Q: The target is a putative PIN-domain nucleic acid-binding protein from Nitrosomonadales: MPAKAFIDTNIVIYSLGPNSAKATLAAPLFADHPTISTQVLSETANVARKKLAMPLSEIGKLLAMLEATCRVEIVTPATMHRALDISGRHGFSWFDSLIVASALEAGCDALYTEDLQHGQVLEGKLTVTNPFSV

The starting nanobody, numbered sequentially along its chain, is: QVQLQESGGGLVQPGGSLRLSCAASGRTDDILIGSWFRQAPGKEREFVAVAVRLGDRTFYADSVQGRFTVSRDDAKNTVYLQMNSLKPEDTAVYYCAILLRLSSRGFADYWGQGTQVTVSS

Computed backbone of the complex, before any changes:
């Protein structure tokens, strides 16, 4: 297990879902207080509101659960400028670049996501890991 | 293709109980979240309950808190809604809904056909 892992939004949402192969592989990633960001919280809340029509009070409880389970990094203007550099260097989408920037700023060794190339090492430090490809 | 099969609706007297089931089948690999909604005549569809795997937590609309219990059977890809102390205000079509992954940041909701619950006054 990497010493410090960052969890992308899609992995968080799989961990909330029913027991599929992907949910089963995602759930253990939360055992040791992995890192997420305020972007991950925001995207999760948006899915809950727009797709599940959850009441705002229940979304608040869902976010509180994630905050208790995970270490939360704050997306700042510095994060956004780092994401611009990452987008220029690697051609990632804006929101993927923000996730990568947050993971690097947090000093993570692994980024768990379904969306980027499994096994890619970014900035000599951050290994992109798709937990479903293994 | 994902198929959702809701069951367990019916007519019940106030104070009675019903248990709804929602079974998912077909291509279930990308199913993310299963939840219950309801829609009464002339009203907008509203959230009822969801059981999430992480933390083994459940979330409820205020109107059903303490009376309804959501649970899941992961081996069967089935979500249940136990409805106790039913009131006429609970009369609605009850829907099971899931999220499917479309793209990197995109999700789509998919809904069952619904099952009618009628609580006679």
């Amino acid at each position: 297990m990497p010493a410090k892992a960052f969890i992308d939004t899609n992995i968080v949402i799989y961990s909330l879902g029913p027991n599929s192969a992907k949910a089963t592989l995602a759930a253990p990633l939360f055992a040791d207080h992995p890192t997420i960001s305020t972007q991950v919280l925001s995207e999760t809340a948006n899915v809950a509101r727009k797709k599940l029509a959850m009441p705002l009070s229940e979304i608040g409880k869902l976010l509180a659960m994630l905050e208790a389970t995970c270490r939360v990094e704050i997306v700042t203007p510095a994060t956004m400028h780092r994401a611009l550099d990452i987008s220029g260097r690697h051609g990632f989408s804006w929101f993927d670049s923000l996730i990568v920037a947050s993971a690097l700023e947090a000093g993570c060794d692994a980024l768990y996501t379904e969306d980027l190339q499994h096994g890619q090492v970014l900035e000599g430090k951050l290994t992109v890991t798709n937990p479903f490809s293994v | 293709q994902v198929q959702l099969q809701e069951s367990g609706g019916g007519l019940v007297q106030p104070g009675g109980s019903l248990r709804l089931s929602c079974a998912a089948s077909g291509r279930t690999d990308d199913i993310l979240i299963g939840s219950w909604f309801r829609q009464a005549p002339g009203k907008e569809r509203e959230f009822v309950a969801v059981a999430v795997r992480l933390g083994d937590r459940t979330f409820y609309a205020d109107s059903v808190q303490g009376r309804f219990t959501v649970s899941r059977d992961d081996a069967k890809n089935t979500v249940y809604l136990q409805m106790n102390s039913l009131k006429p205000e609970d009369t609605a079509v009850y829907y099971c809904a899931i999220l499917l992954r479309l793209s990197s940041r995109g999700f789509a909701d998919y809904w069952g056909q619904g099952t009618q619950v009628t609580v006679s006054s």

A: All structures and binding outcomes here come from computed models of the complex, with nothing measured.

Q: What happens when the nanobody's isoleucine 31 goes to methionine and phenylalanine 107 to tyrosine?

A: Predicted affinity is higher, and this mutant becomes the parent sequence for further substitutions. In CDR1, Ile31 only grazes target Ser20, whereas the longer methionine rests against Pro18. In CDR3, Tyr107 keeps phenylalanine's packing on target Ile13 and Val47 and its backbone hydrogen bond to Lys51. Either substitution could be responsible.

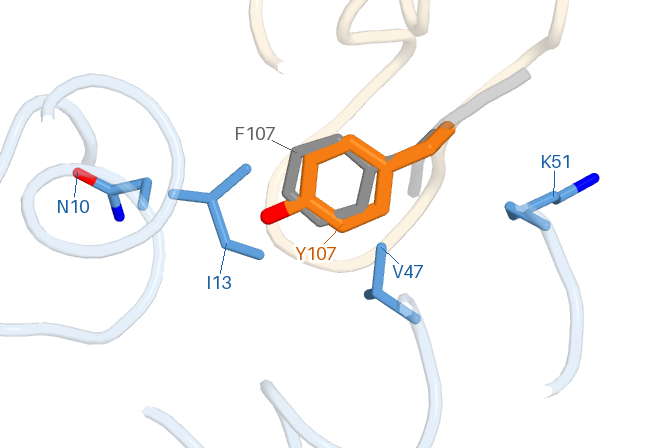
Phenylalanine 107 to tyrosine, with the old side chain gray, the new one orange, and target Asn10, Ile13, Val47 and Lys51 blue. These views use one predicted model apiece and draw its polar contacts as dashes; the description keeps to bonds found in a majority of the models.

Q: What about valine 52 to phenylalanine, arginine 53 to leucine and arginine 101 to tyrosine?

A: The mutant underperforms badly in silico, so the parent sequence stays. In CDR2, Phe52 extends valine's contact with target Leu16 to Met54 and Leu62, while Leu53 keeps arginine's contacts. In CDR3, Tyr101 trades salt bridges to target Glu114 and Asp115 for packing and a hydrogen bond to Asp115. Binder Tyr60 and Ser104 lose hydrogen bonds, but no single cause stands out.

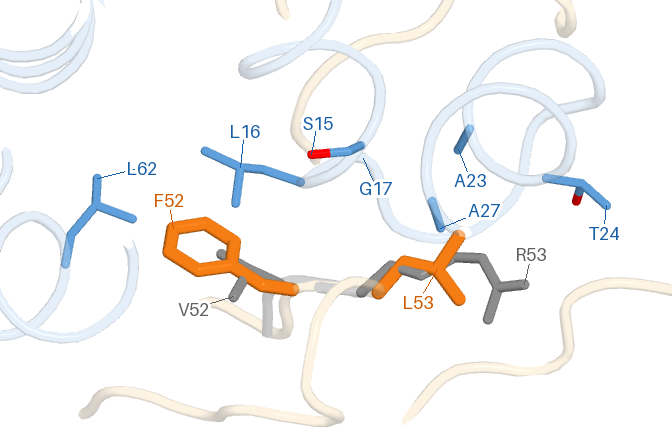
Arginine 53 to leucine and valine 52 to phenylalanine, with target Leu16, Ala23 and Leu62.

Q: And arginine 105 to serine with tyrosine 107 to phenylalanine, both in CDR3?

A: Predicted affinity is far lower, and the pair is dropped. The complex cannot be modelled reliably. Arg105 normally forms salt bridges with target Asp8, Glu43 and Asp96, an acidic cluster that short, neutral serine cannot balance. That is the likelier cause, although the substitutions are not separated.

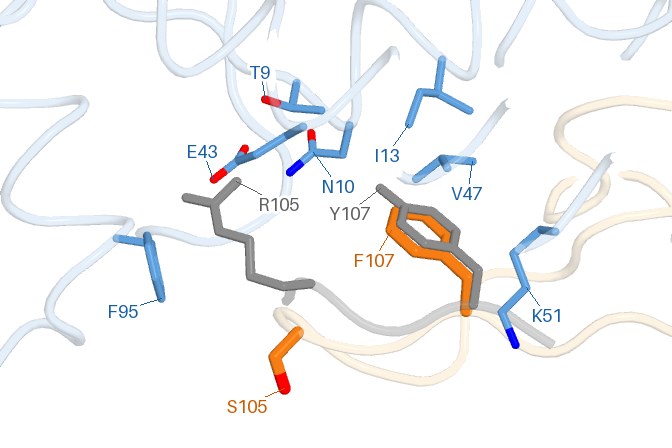
Tyrosine 107 to phenylalanine and arginine 105 to serine, with target Ile13, Glu43, Lys51 and Phe95.

Q: How do aspartate 30 to lysine, arginine 57 to tyrosine and serine 104 to asparagine fare?

A: This mutant is predicted to bind much more weakly and is set aside. No dependable binding arrangement emerges. In the parent sequence, CDR1's Asp30 pairs with target Lys22, CDR2's Arg57 lies against Met65, and CDR3's Ser104 hydrogen-bonds to Asp115. Lysine facing lysine may repel, but any of the three could contribute.

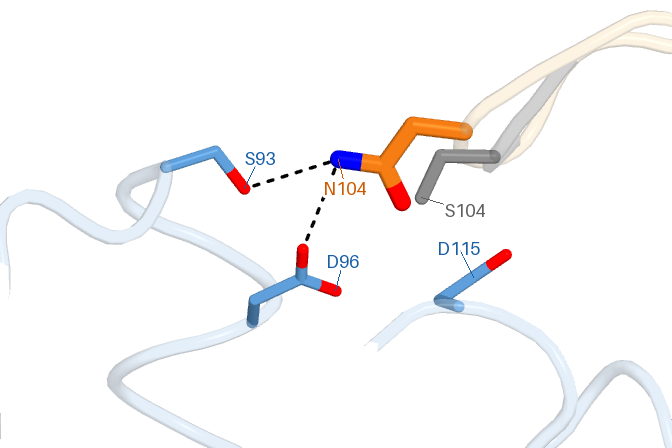
Serine 104 to asparagine, with target Ser93, Asp96 and Asp115.

Q: Suppose isoleucine 33 goes to proline, valine 52 to phenylalanine and arginine 101 to tyrosine?

A: The mutant outperforms the parent sequence in silico and replaces it. CDR1's Pro33 keeps isoleucine's contacts with target Ile13 and Leu16, exchanging Leu52 for Gly17. Binder Phe52 covers the target's hydrophobic Leu16, Leu52, Met54 and Leu62, and Tyr101 hydrogen-bonds to Asp115 in place of arginine's salt bridges. Binder Asp29 also gains a backbone hydrogen bond to target Lys22. Both aromatics appeared in an earlier, weaker mutant, so context matters; proline may shape CDR1 favorably.

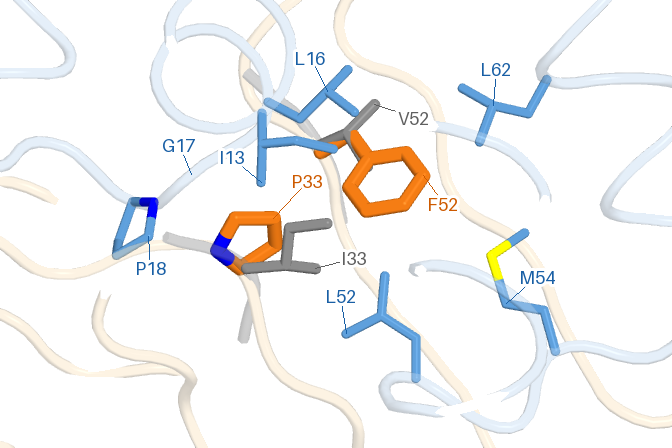
Isoleucine 33 to proline and valine 52 to phenylalanine, with target Ile13, Leu16, Leu52, Met54 and Leu62.

Q: What does leucine 32 to valine do on its own?

A: It lowers predicted affinity sharply and is not kept. The models give no trustworthy placement for the nanobody. CDR1's Leu32 packs against target Ile13 and Tyr14, and valine, shorter and branched nearer the backbone, probably cannot fill that space.

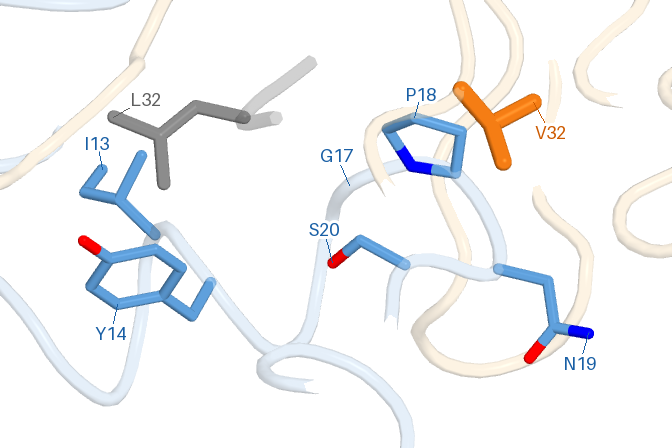
Leucine 32 to valine, overlaid on the earlier design's pose, with target Ile13, Tyr14 and Gly17.

Q: And glycine 34 to serine with valine 50 to threonine?

A: Much weaker binding is predicted, leaving the parent sequence unchanged. The mutant's position on the target is uncertain. CDR1's Gly34 sits just within reach of target Leu52, and CDR2's Val50 touches Met54. Both substitutions bring a hydroxyl toward hydrophobic side chains, which may be costly.

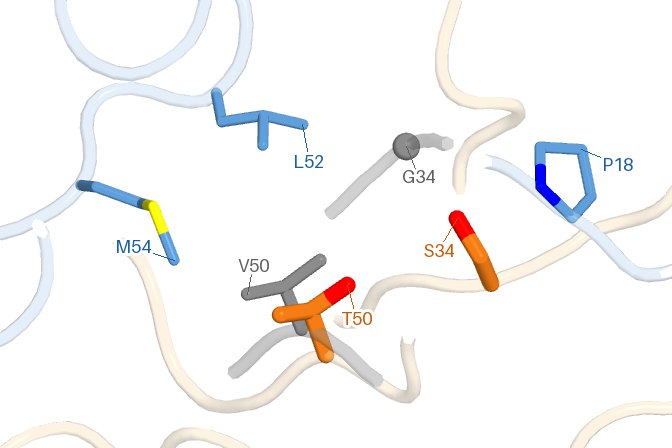
Valine 50 to threonine and glycine 34 to serine, with target Pro18, Leu52 and Met54.

Q: How about proline 33 to alanine with tyrosine 101 to methionine?

A: The pair underperforms heavily in silico and is discarded. With no reliable complex, the new contacts are unknown. Alanine lacks the rigid ring that lies against target Ile13, Leu16 and Gly17, and methionine lacks the hydroxyl for bonding to Asp115. Either loss might matter.

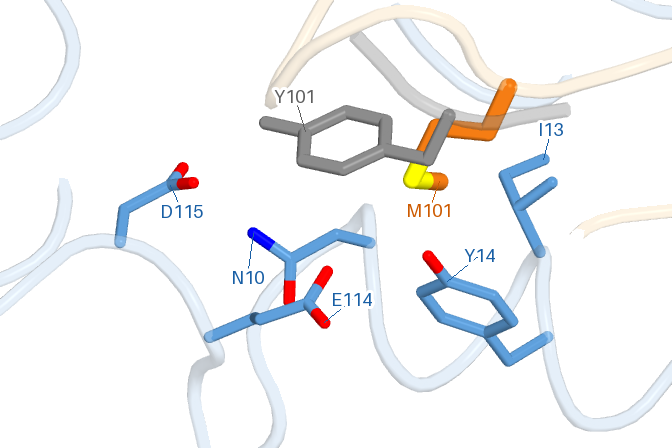
Tyrosine 101 to methionine, with target Asn10, Glu114 and Asp115.

Q: What follows from aspartate 30 to asparagine alone?

A: Predicted affinity falls a long way, so aspartate stays. The salt bridge to target Lys22 becomes a hydrogen bond, and neighboring binder Asp29 and Met31 lose backbone hydrogen bonds to target Lys22 and Ser20. Since the two side chains are similar in size, the negative charge probably helps seat this stretch of CDR1.

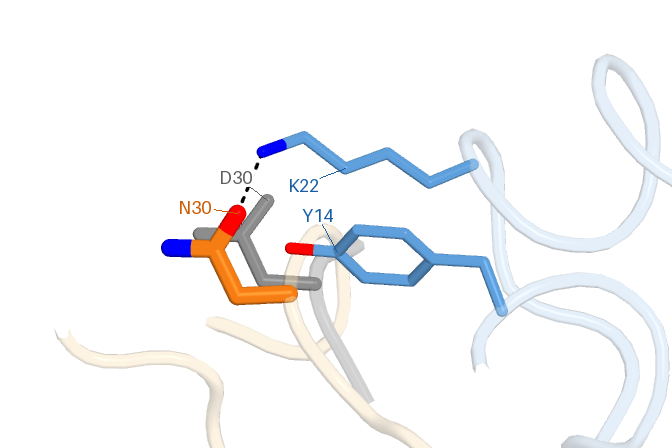
Aspartate 30 to asparagine, with target Tyr14 and Lys22.

Q: And valine 50 to isoleucine with glycine 55 to leucine, both in CDR2?

A: The mutant is predicted to bind far more weakly and goes no further. Ile50 adds target Leu52 to valine's Met54 contact, and Leu55 packs against Met65, which glycine only skims. However, binder Asp29 loses its hold on target Ala21 and Lys22, and binder Asp62 approaches the like-charged target Glu58. The extra bulk may shift the whole nanobody.

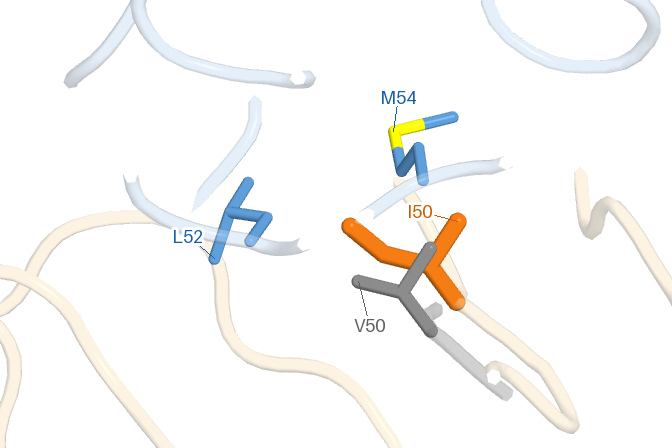
Valine 50 to isoleucine, with target Leu52 and Met54.

Q: What if phenylalanine 52 returns to valine and tyrosine 101 goes to methionine?

A: In silico it underperforms by a wide margin, and both aromatics are retained. Val52 reaches only target Leu16, giving up Leu52, Met54 and Leu62. Met101 touches target Asn10 and Ile13 but loses the Asp115 hydrogen bond. CDR1 sheds backbone bonds too, so the loss may have several sources.

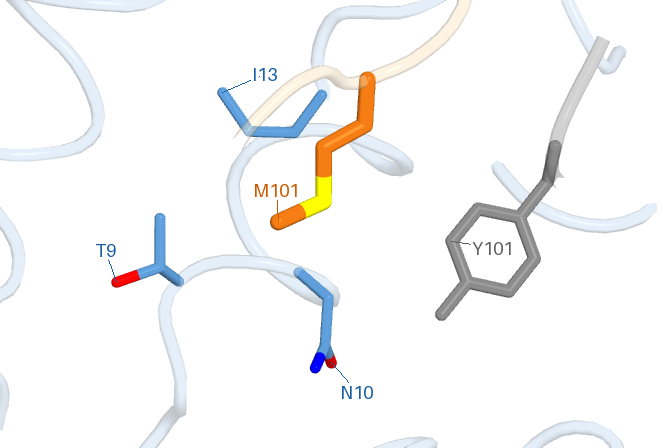
Tyrosine 101 to methionine, with the old binder overlaid on the new pose, beside target Thr9, Asn10 and Ile13.

Q: What about just tyrosine 101 to phenylalanine?

A: Predicted affinity is much lower, so tyrosine remains. The models no longer place the nanobody convincingly. Only a hydroxyl has been removed, which suggests that the hydrogen bond to target Asp115 matters and that a ring near Asn10 is not enough.

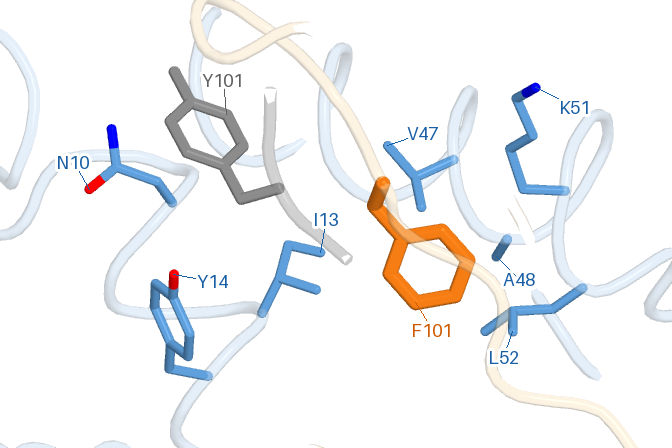
Tyrosine 101 to phenylalanine, overlaid on the earlier design's pose, with target Asn10, Ile13 and Tyr14.

Q: And threonine 28 to glutamine with tyrosine 107 to phenylalanine?

A: This pair is predicted to bind much more weakly and is left behind. CDR1's Thr28 only brushes target Ser20, and glutamine finds no lasting partner. Phe107 packs on target Val47 and Lys51 but loses tyrosine's Ile13 contact and backbone hydrogen bond. Phenylalanine made both in the starting design, so the missing hydroxyl is not an obvious explanation.

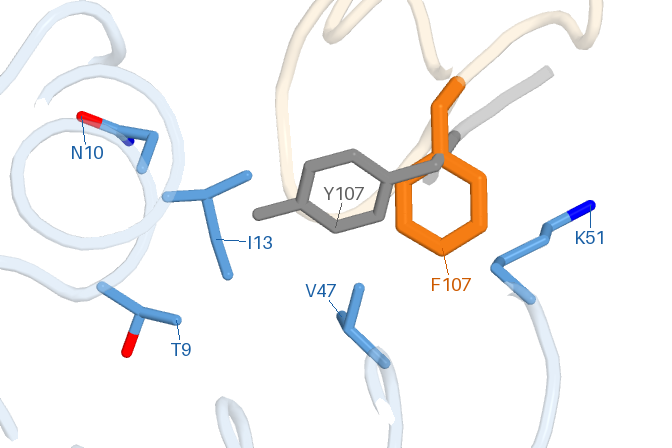
Tyrosine 107 to phenylalanine, with target Ile13, Val47 and Lys51.

Q: How does arginine 53 to leucine fare with leucine 100 to arginine?

A: Tighter binding is predicted, making this the new parent sequence. Leu53 keeps the backbone hydrogen bond to target Leu16 and packs against Asn19 and Ala23, replacing arginine's hydrogen bonds to Asn19, Ala23 and Thr24. Framework Asp74 now hydrogen-bonds to target Asn19, while binder Asp30 loses its salt bridge. CDR3's position 100 has no consistent target contact before or after. These trades do not clearly explain the gain.

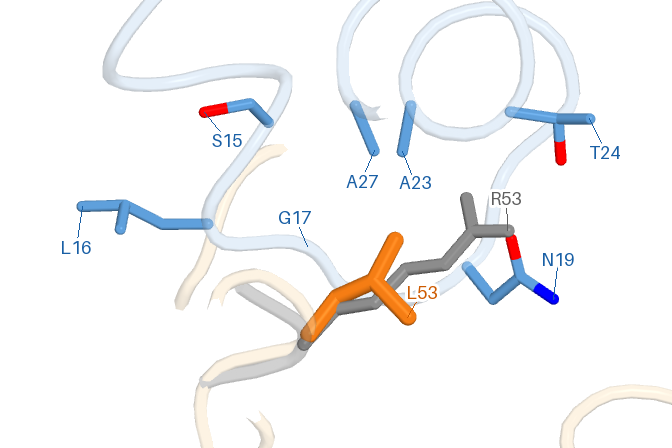
Arginine 53 to leucine, with target Leu16, Asn19, Ala23 and Thr24.

Q: And threonine 28 to valine with leucine 53 to phenylalanine?

A: Predicted affinity drops steeply, so neither is adopted. Val28, like threonine, hardly meets target Ser20. Phe53 adds packing on target Ala27 and a backbone bond to Gly17, but its neighbor, binder Leu54, loses target Met65. The ring may displace CDR2, though valine could also be responsible.

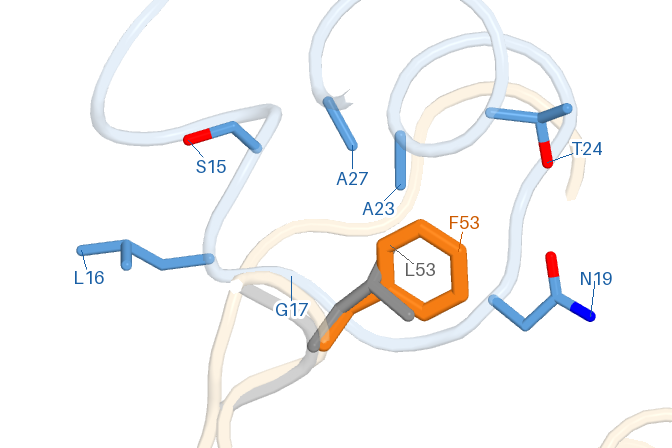
Leucine 53 to phenylalanine, with target Gly17, Asn19, Ala23 and Ala27.

Q: What does serine 103 to glycine do?

A: It outperforms the parent sequence in silico and is carried forward. Both residues make only glancing contact with target Asp115, so the contacts do not explain the gain. Glycine's backbone freedom may ease the CDR3 loop between binder Tyr101 and Arg105.

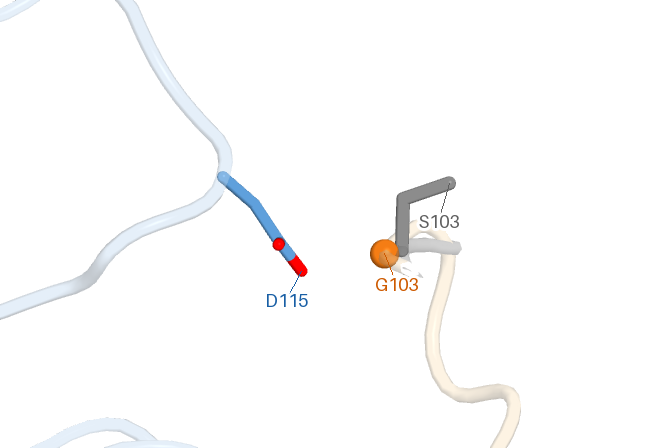
Serine 103 to glycine, with target Asp115.

Q: What about leucine 32 to alanine, phenylalanine 52 to methionine and tyrosine 101 to valine?

A: The mutant is predicted to bind far more weakly, and the parent sequence stands. Ala32 loses target Ile13 and Tyr14, which Val101 now touches instead of Asn10 and Asp115. Met52 keeps target Leu16 and Leu62 but misses Leu52 and Met54. Binder Asp29 also loses its backbone bonds. Each substitution removes contacts, so their shares are unclear.

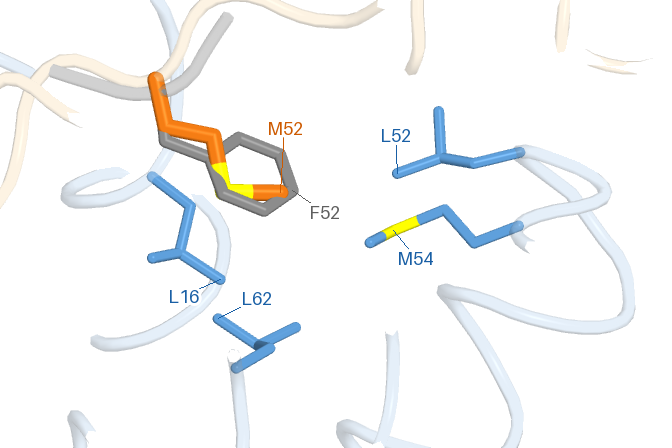
Phenylalanine 52 to methionine, with target Leu16, Leu52, Met54 and Leu62.

Q: And arginine 57 to lysine with tyrosine 101 to methionine?

A: It underperforms markedly in silico and is not retained. Lys57 lies against target Met65 as arginine does. Met101 touches target Asn10 and Tyr14 but loses Asp115, and binder Asp29 loses bonds to Ser20 and Ala21. Given the phenylalanine result at 101, the missing hydroxyl is the likelier cause.

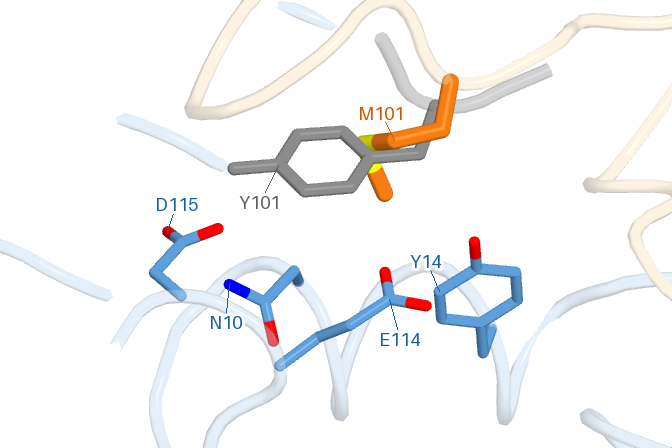
Tyrosine 101 to methionine, with target Asn10, Tyr14, Glu114 and Asp115.

Q: Which design comes out best overall?

A: The mutant that introduces Gly103, which also carries Met31, Pro33, Phe52, Leu53, Arg100, Tyr101 and Tyr107. Its interface is modelled with confidence, and its predicted affinity is far higher than the starting design's.

Its sequence is: QVQLQESGGGLVQPGGSLRLSCAASGRTDDMLPGSWFRQAPGKEREFVAVAFLLGDRTFYADSVQGRFTVSRDDAKNTVYLQMNSLKPEDTAVYYCAILRYLGSRGYADYWGQGTQVTVSS

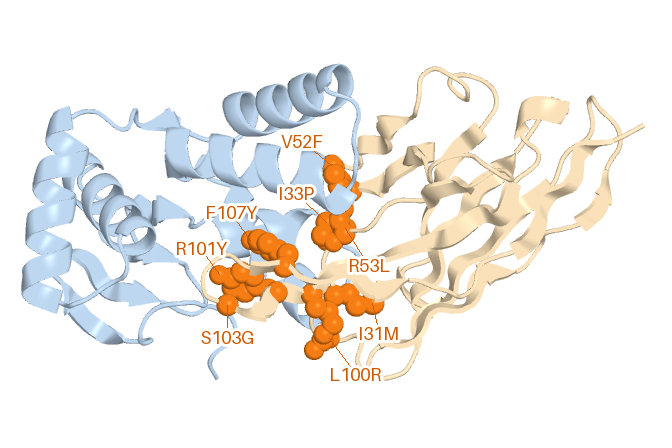
The final complex, with the target pale blue, the binder pale orange, and side chains that differ from the start as orange spheres.

Q: What does this target want from a binder?

A: The predictions favor a fitted hydrophobic center. Binder Leu32 and Pro33 cover target Ile13, Tyr14 and Leu16; Phe52 spans target Leu16, Leu52, Met54 and Leu62; and Tyr107 lies against Ile13, Val47 and Lys51. Binder Leu54, Phe47 and Phe59 extend that surface, though they are never varied.

Around it, they favor matched polar groups: an acid at binder position 30 near target Lys22, a hydrogen-bond donor at 101 for Asp115, and arginine at 105 for Asp8, Glu43 and Asp96. Backbone hydrogen bonds from CDR1 and CDR2 secure the target's stretch from Ser15 to Lys22, and glycine is preferred to serine at binder position 103.

Single substitutions argue against shortening Leu32, neutralizing Asp30 or removing Tyr101's hydroxyl. Combined ones warn, less firmly, against losing Arg105, shrinking Phe52, adding hydroxyls at 34 and 50, or adding hydrophobic bulk at 50, 53 and 55, where extra local contacts come with losses elsewhere.